The target is a MoaD/ThiS family protein from a Chloroflexota bacterium.

Target sequence: MQLYLGGHLNWYEPCKRGWITVPLAETTPLAAVLARLGVPASEVAIVTINRRVVALQDARVSDGDTVELYPPIGGG

Starting nanobody, numbered sequentially along the chain: QVQLQESGGGTVQPGGSLKLSCSAAPEFLRSMDDVGWFRQAPGQEREFVAGIHLGSGYTYYADSVKGRFTISRDNAMNAVYLQMNSVKAEDTAVYYCAALKEYYDDDYPSNENYWGQGTQVTVSS

Backbone model:
């Protein structure tokens, strides 16, 4: 999937880029992906999957998805 | 050339204090969304230390420094500071200033990070 780490969320991820590519072998809960990347779920306020807003707890992502995350503050 | 410039590094004893500064031209900092501090010890990846959202003044910290370090900014937006108190041996690292700008053009969002050259902090035990 293609993942946007909005605002300071990219500061938690090692490459520190807004857009990163996260390879997924299967449909995966987004919360599990964030844990792997070191991004605190508590700092994610808005999630979109393919331009549709979803709740983080309900978010499941697959390879080929475009996903955007934004914090409560500093999202722009 | 260099848009962010760190200063204030040096040697400090455990339990001591040190204040780091990150300077930039005012128009540069006024265009940024966030400014922060990172650090890198030898053989380690650069890790987040502290940040401030310039528009709101909201500050945030890595767990390892909470209660010991304080990030602040000057009112003219010429500099951002890191007050390091109660320092420990594990705080020894090169400290980098970072700035973040987000872009919301007609298409997808993007962002950009700017980095200083770093300043060495050594806690000698």
């Amino acid at each position: 999937m293609q993942l946007y780490l909005g605002g300071h969320l990219n500061w938690y991820e090692p490459c520190k880029r807004g857009w990163i590519t996260v390879p997924l072998a299967e449909t995966t809960p987004l919360a599990a992906v964030l844990a792997r990347l070191g991004v605190p779920a508590s700092e994610v306020a808005i999630v979109t999957i393919n331009r549709r807003v979803v709740a983080l707890q309900d978010a499941r992502v697959s390879d080929g998805d475009t996903v955007e995350l934004y914090p409560p503050i500093g999202g722009g | 050339q260099v848009q962010l410039q760190e200063s204030g590094g040096g040697t400090v004893q455990p339990g001591g204090s040190l204040k780091l500064s990150c300077s930039a031209a005012p128009e540069f900092l006024r265009s940024m969304d966030d400014v922060g501090w990172f650090r890198q010890a030898p053989g380690q990846e650069r890790e987040f230390v502290a940040g401030i959202h310039l528009g709101s003044g909201y500050t945030y910290y890595a767990d390892s420094v909470k209660g010991r370090f304080t990030i602040s900014r000057d009112n003219a937006m010429n500099a951002v500071y890191l007050q390091m108190n109660s320092v420990k041996a594990e705080d020894t690292a090169v400290y980098y200033c970072a700035a973040l700008k987000e872009y919301y053009d007609d298409d997808y969002p993007s962002n950009e990070n700017y980095w200083g050259q770093g300043t060495q902090v050594t806690v000698s035990s």

All structures and outcomes described here were computed by a model, and none was measured in an experiment.

The first mutant put aspartate in place of the nanobody's Ser56 and lysine in place of Leu100, and was predicted to bind more weakly than its parent, the starting design. Ser56 in CDR2 had only grazed the target's Ile73, whereas Leu100 in CDR3 had rested against Gly7, His8 and Trp11. The mutant could not be placed reliably on the target. Burying a charge in that largely nonpolar patch may have been costly, though neither substitution was tested alone.

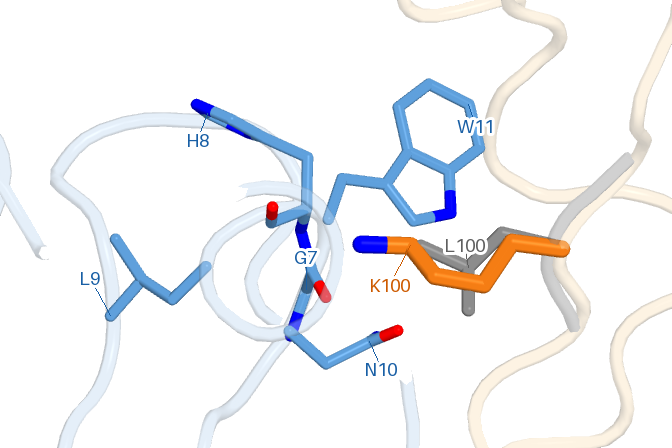
Lysine (orange) in place of Leu100 (gray), overlaid on the parent's pose, with the target's Gly7, His8 and Trp11 in blue. Each close-up shows one of several predicted models, with close polar atoms joined by dashes; a bond that most other predictions lack is treated as absent in the text.

Aspartate in place of both Ser110 and Asn111 in CDR3 was predicted to destabilize the complex. The backbone of Ser110 had hydrogen-bonded to the target's Tyr4. Asn111 had bonded to and packed against the same tyrosine, while also bonding to the backbone of Leu5 and Gly18. No dependable binding mode emerged, perhaps because a carboxylate cannot donate hydrogen bonds as an amide does.

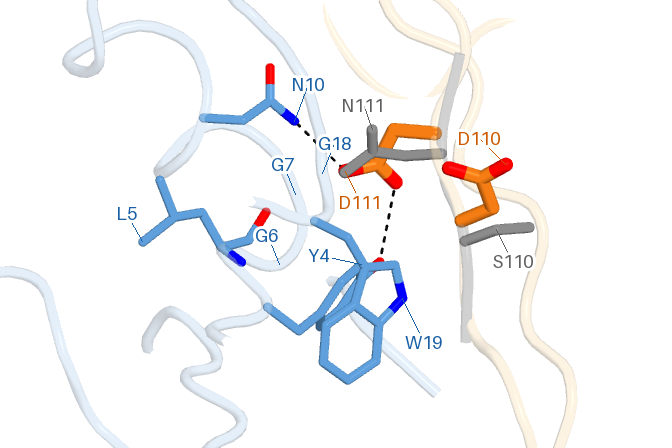
Aspartates in place of Ser110 and Asn111, near the target's Tyr4, Leu5 and Gly18.

With glutamate in place of Tyr108 and leucine in place of Asn113, both in CDR3, binding was predicted to be weaker. The tyrosine had lain against the target's Trp19, Arg51 and Thr66, and the asparagine had hydrogen-bonded to Asn10, Trp11 and the backbone of Lys16. The mutant's position was uncertain. Losing either the aromatic surface or the polar side chain could have been responsible.

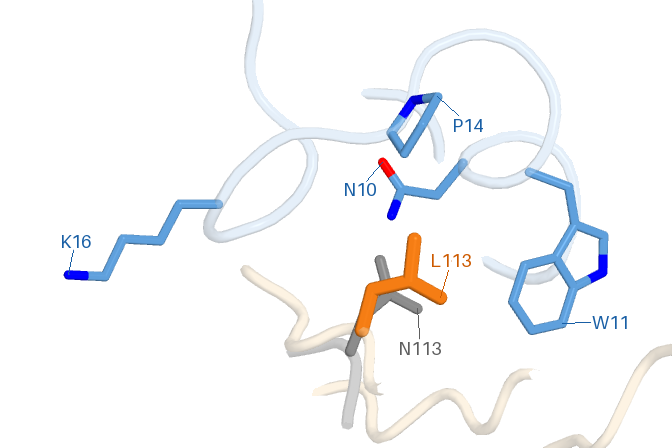
Leucine in place of Asn113, beside the target's Asn10, Trp11 and Lys16.

Aspartate in place of His53 in CDR2, together with histidine in place of Pro109 in CDR3, was predicted to destabilize the complex. His53 had leaned on the target's Ile73, and Pro109 on Tyr4, Trp19 and Glu68, with a backbone hydrogen bond to Trp19. The model found no convincing arrangement for this mutant. Both sites became more polar, which may have suited their nonpolar contacts poorly. The starting design remained the parent.

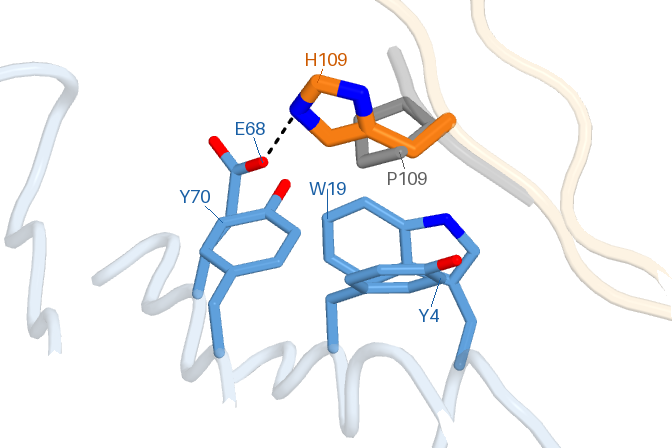
Histidine in place of Pro109, among the target's Tyr4, Trp19, Glu68 and Tyr70.

Serine in place of Gly55 and tyrosine in place of Ser110 gave a mutant predicted to bind more tightly. Position 55 in CDR2 had no consistent contact with the target before or after. Position 110 traded its backbone bond to Tyr4 for packing against the target's Arg17, a natural partner for an aromatic ring. The nanobody's Asn111 gained packing on Asn10 and a backbone bond with Arg17, and its Glu112 formed a salt bridge to that arginine, while some packing on the target's His8, Lys16 and Arg51 was lost.

Engaging Arg17 plausibly helped, although the serine's contribution could not be separated out. Both substitutions were carried forward in the new parent.

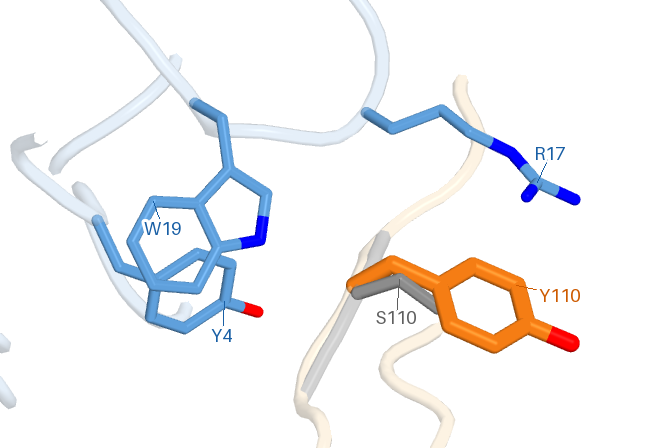
Tyrosine in place of Ser110, with the target's Tyr4, Arg17 and Trp19.

Phenylalanine in place of Pro109 was predicted to stabilize the complex further. Proline had packed against the target's Tyr4 and Trp19. The new ring lay against Tyr4 and Tyr70, and the backbone bond to Trp19 survived. Elsewhere in CDR3, Tyr103 gained a hydrogen bond to Arg17, Tyr108 returned to Arg51 and Tyr110 settled against Trp19, as Glu102 and Asn111 gave up some contacts.

A large nonpolar ring apparently suited this aromatic surface, and the more polar histidine tried earlier may have been a poorer match. This mutant became the parent.

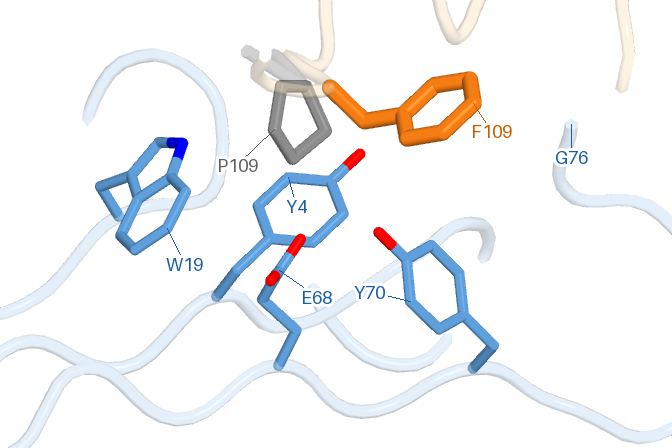
Phenylalanine in place of Pro109, with the target's Tyr4, Trp19 and Tyr70.

Much weaker binding was predicted for serine in place of Glu102. This CDR3 glutamate had hydrogen-bonded to the target's Tyr4 and to the backbone of Gly7, and without it the nanobody had no well-defined position. Serine is probably too short to span those partners, and this parent seemed unable to make up the loss.

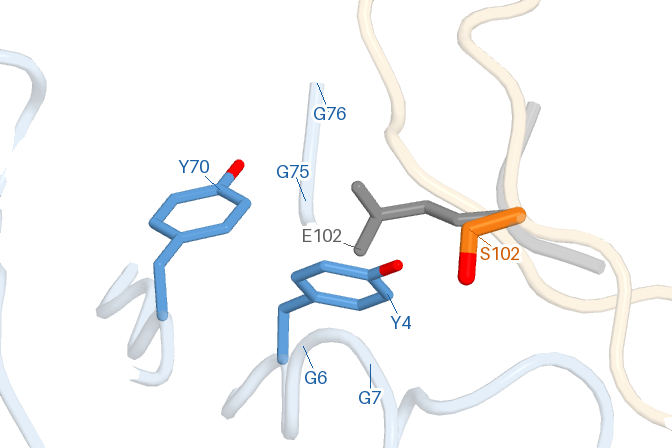
Serine in place of Glu102, overlaid on the parent's pose near the target's Tyr4 and Gly7.

Aspartate in place of Asn111, this time alone, was predicted to destabilize the complex greatly. In the parent, the asparagine hydrogen-bonded to the target's Tyr4 and Asn10 and to the backbone of Leu5 and Gly7, while its own backbone paired with that of Arg17. The mutant did not dock convincingly. Since aspartate is nearly the same shape, the likely problem was chemical: a donor was lost, and a negative charge was placed near backbone carbonyls.

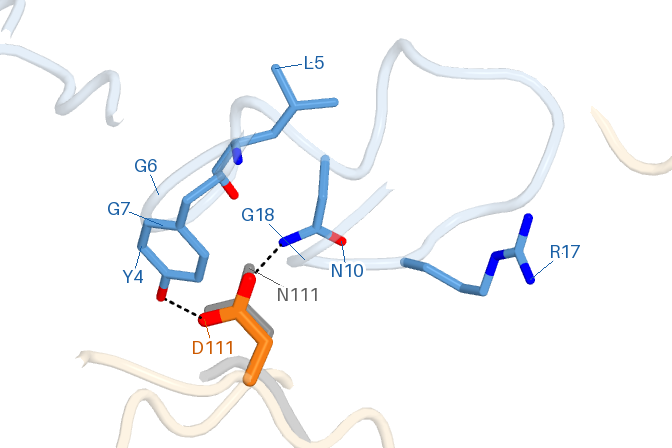
Aspartate in place of Asn111, surrounded by the target's Tyr4, Leu5, Gly7 and Asn10.

A mutant with leucine in place of Tyr58 and phenylalanine in place of Asn111 was predicted to bind far more weakly. Tyr58 in CDR2 had packed against the target's Ile73, and Asn111 had held the polar network just described. No trustworthy complex was obtained. A bulky ring cannot supply the amide's hydrogen bonds, which makes position 111 the likelier cause, though the leucine may have contributed.

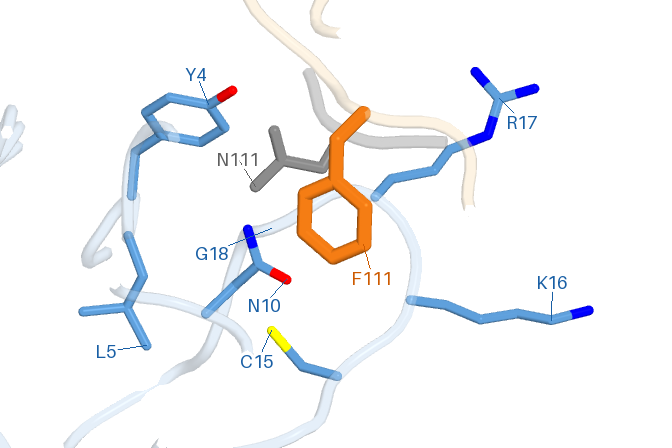
Phenylalanine in place of Asn111, near the target's Tyr4, Leu5, Asn10 and Arg17.

Methionine in place of Gly51 and tryptophan in place of Asn113 were together predicted to destabilize the complex severely. The CDR2 glycine had just brushed the target's Trp11, and the asparagine had hydrogen-bonded to Asn10 and Trp11. The mutant's placement was unresolved. Both substitutions added bulk around the same target tryptophan, so crowding is a reasonable guess.

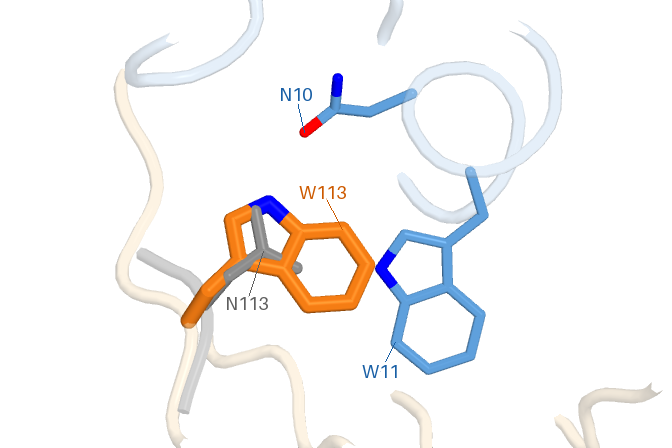
Tryptophan in place of Asn113, overlaid on the parent's pose beside the target's Asn10 and Trp11.

For lysine in place of Asn111, the prediction was much weaker binding. The asparagine's bonds to the target's Tyr4, Asn10 and nearby backbone gave way to no reliable complex at all. Lysine can donate hydrogen bonds, but it is long, charged and unable to accept them. Along with the aspartate and phenylalanine results, this suggested a site that needs a compact, neutral amide.

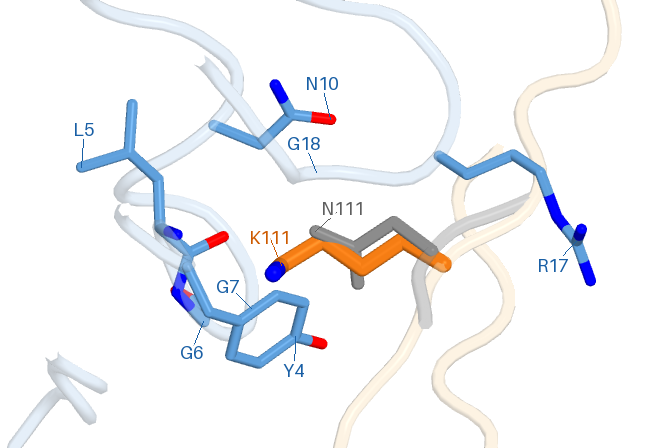
Lysine in place of Asn111, overlaid on the parent's pose among the target's Tyr4, Leu5, Gly7 and Asn10.

Arginine in place of Tyr58, combined with tyrosine in place of Leu100, was predicted to bind far more weakly. Position 58 moved from the target's Ile73 to Gly74, and Tyr100 kept the leucine's contacts with Gly7 and Trp11 while adding His8. However, the nanobody's Asn113 lost its bond to Trp11, and Asn111 lost its packing on Tyr4 and swapped a bond to the Gly7 backbone for one to Gly18. The larger ring may have displaced its neighbors, but these shifts do not clearly account for so large a drop.

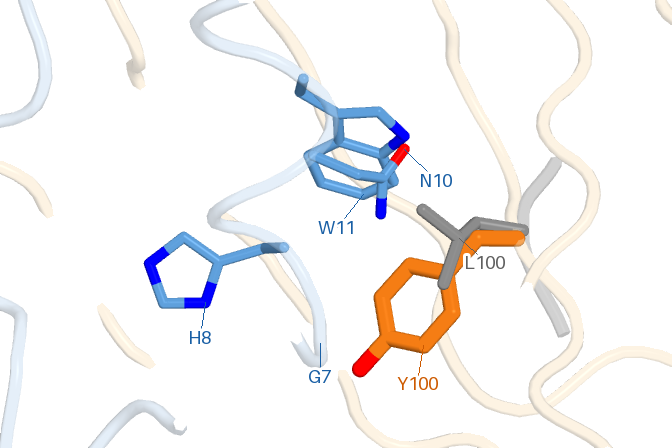
Tyrosine in place of Leu100, with the target's Gly7, His8 and Trp11.

Aspartate in place of Glu102 was predicted to destabilize the complex strongly. The shorter acid still bonded to the target's Tyr4 and the backbone of Gly7. Nearby, the nanobody's Asn111 exchanged its Gly7 backbone bond for one to Gly18 and gained packing on Asn10. Reaching the same partners with a shorter side chain might have strained the loop, but the contacts themselves leave the loss unexplained.

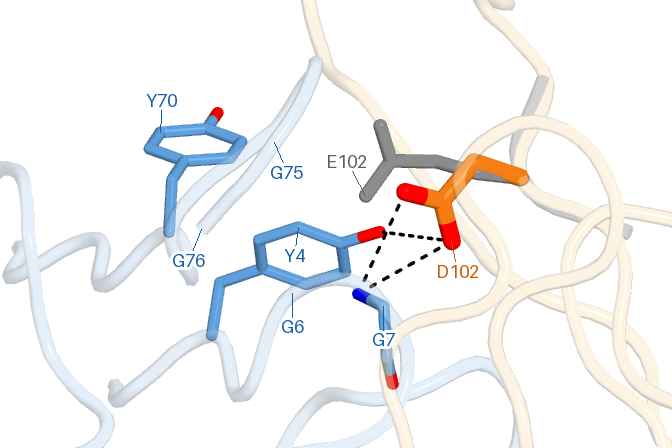
Aspartate in place of Glu102, with the target's Tyr4, Gly6 and Gly7.

Tighter binding was predicted for phenylalanine in place of Tyr58 together with threonine in place of Asn113. Position 58 left the target's Ile73 and only skimmed His8 and Glu43. Thr113 dropped the bond to Asn10, but both hydrogen-bonded to Trp11 and packed against it. The nanobody's Tyr110 gained a backbone bond to Tyr4, while Asn111 shifted its packing from Tyr4 to Asn10 and its bond from the Gly7 backbone to that of Gly18.

Threonine offers a hydroxyl and a methyl group in a small volume, which may suit Trp11 better than leucine or tryptophan did. Neither substitution was isolated, and both passed into the new parent.

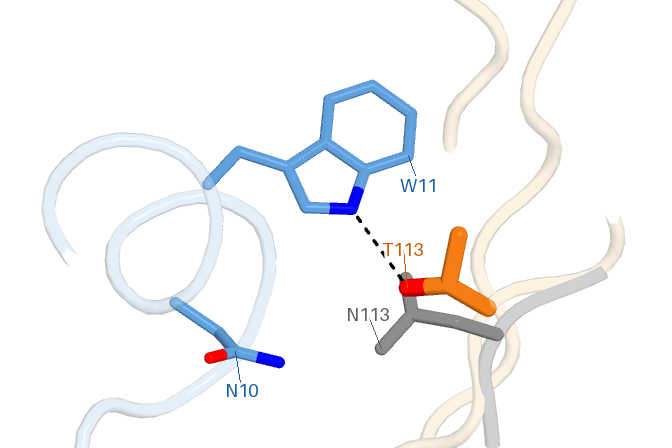
Threonine in place of Asn113, beside the target's Asn10 and Trp11.

On this parent, serine in place of Glu102 was again predicted to bind much more weakly. The glutamate had packed against the target's Tyr4 as well as bonding to it and to the Gly7 backbone, and the mutant could not be positioned with any certainty. The changes at 58 and 113 evidently did not compensate for the shorter side chain.

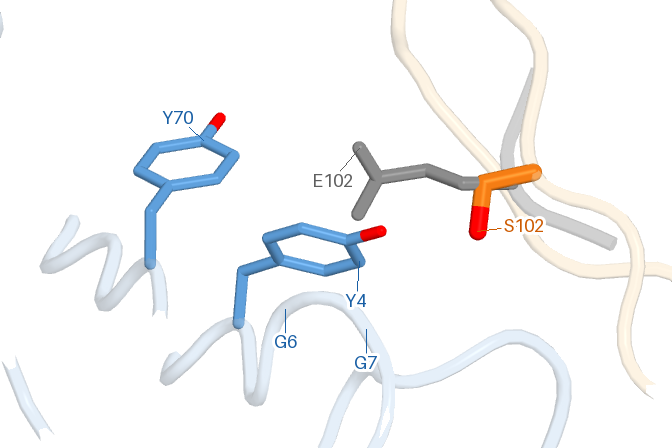
Serine in place of Glu102, overlaid on the parent's pose with the target's Tyr4, Gly7 and Tyr70.

Asparagine in place of His53 left predicted binding essentially unchanged. Both side chains made only glancing contact with the target's Ile73 and Gly74, so this CDR2 position probably contributed little in this parent. The substitution was not kept.

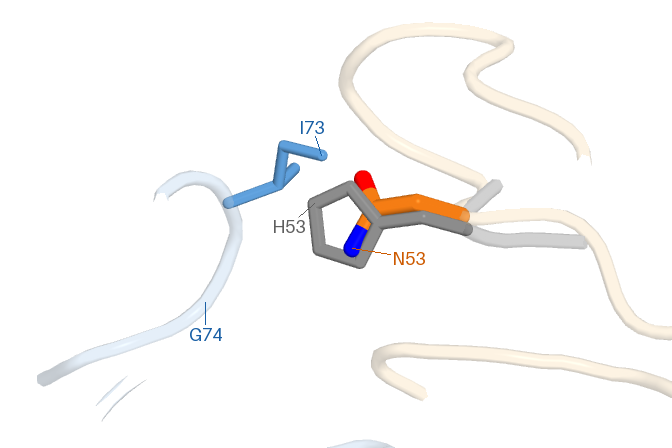
Asparagine in place of His53, near the target's Ile73 and Gly74.

Phenylalanine in place of Tyr60, paired with serine in place of Glu102, was predicted to bind about as tightly as the parent. Ser102 lost the glutamate's hydrogen bonds and hardly reached the target's Tyr4 and Gly7. Phe60 in CDR2 stayed against His8 and Trp11 and added Tyr12, which the framework's Phe48 no longer touched. Asn111 gained packing on the target's Tyr4, Arg17 and Gly18 but lost its bond to the Gly18 backbone, and Tyr110 lost its backbone bond to Tyr4.

Because the serine alone had been so damaging on this same parent, Phe60 appeared to offset it, possibly by fitting the aromatic patch better without a hydroxyl. Phe60 was never tested with Glu102 intact, and the parent was retained.

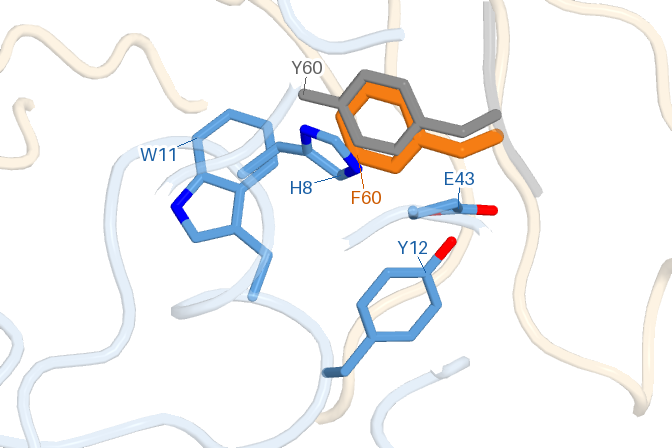
Phenylalanine in place of Tyr60, with the target's His8, Trp11 and Tyr12.

The best design overall carried Ser55, Phe58, Phe109, Tyr110 and Thr113. It had a confidently modelled interface and was predicted to bind far more tightly than the starting nanobody.

Final sequence: QVQLQESGGGTVQPGGSLKLSCSAAPEFLRSMDDVGWFRQAPGQEREFVAGIHLSSGFTYYADSVKGRFTISRDNAMNAVYLQMNSVKAEDTAVYYCAALKEYYDDDYFYNETYWGQGTQVTVSS

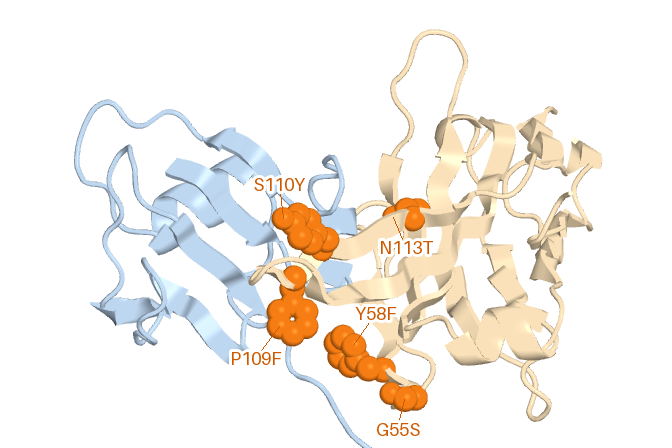
The whole final complex, with the target in pale blue, the nanobody in pale orange and the substituted side chains as orange spheres.

The predictions favor a binder that encloses the target's Trp11 with mostly nonpolar side chains, here Phe38, Phe48, Tyr60, Ala98 and Leu100, with Asp34 alongside and a small hydrogen-bonding residue such as threonine at 113. They also favor aromatic rings along CDR3: Tyr108 against the target's Trp19 and Arg51, Phe109 against Tyr4 and Tyr70, and Tyr110 against Arg17 and Trp19.

Between these patches, the modelled interface depends on precise polar contacts around the target's Tyr4 and the neighboring backbone. Asparagine was the only residue that worked at binder position 111. Glutamate was preferred at 102, where shortening was costly except when serine came with Phe60. The CDR2 contacts near the target's Ile73 seemed less important.

The predictions argue against charge or bulk at 111 and, less firmly because those substitutions came in pairs, against lysine or tyrosine at 100, glutamate at 108, and large side chains at 51 and 113.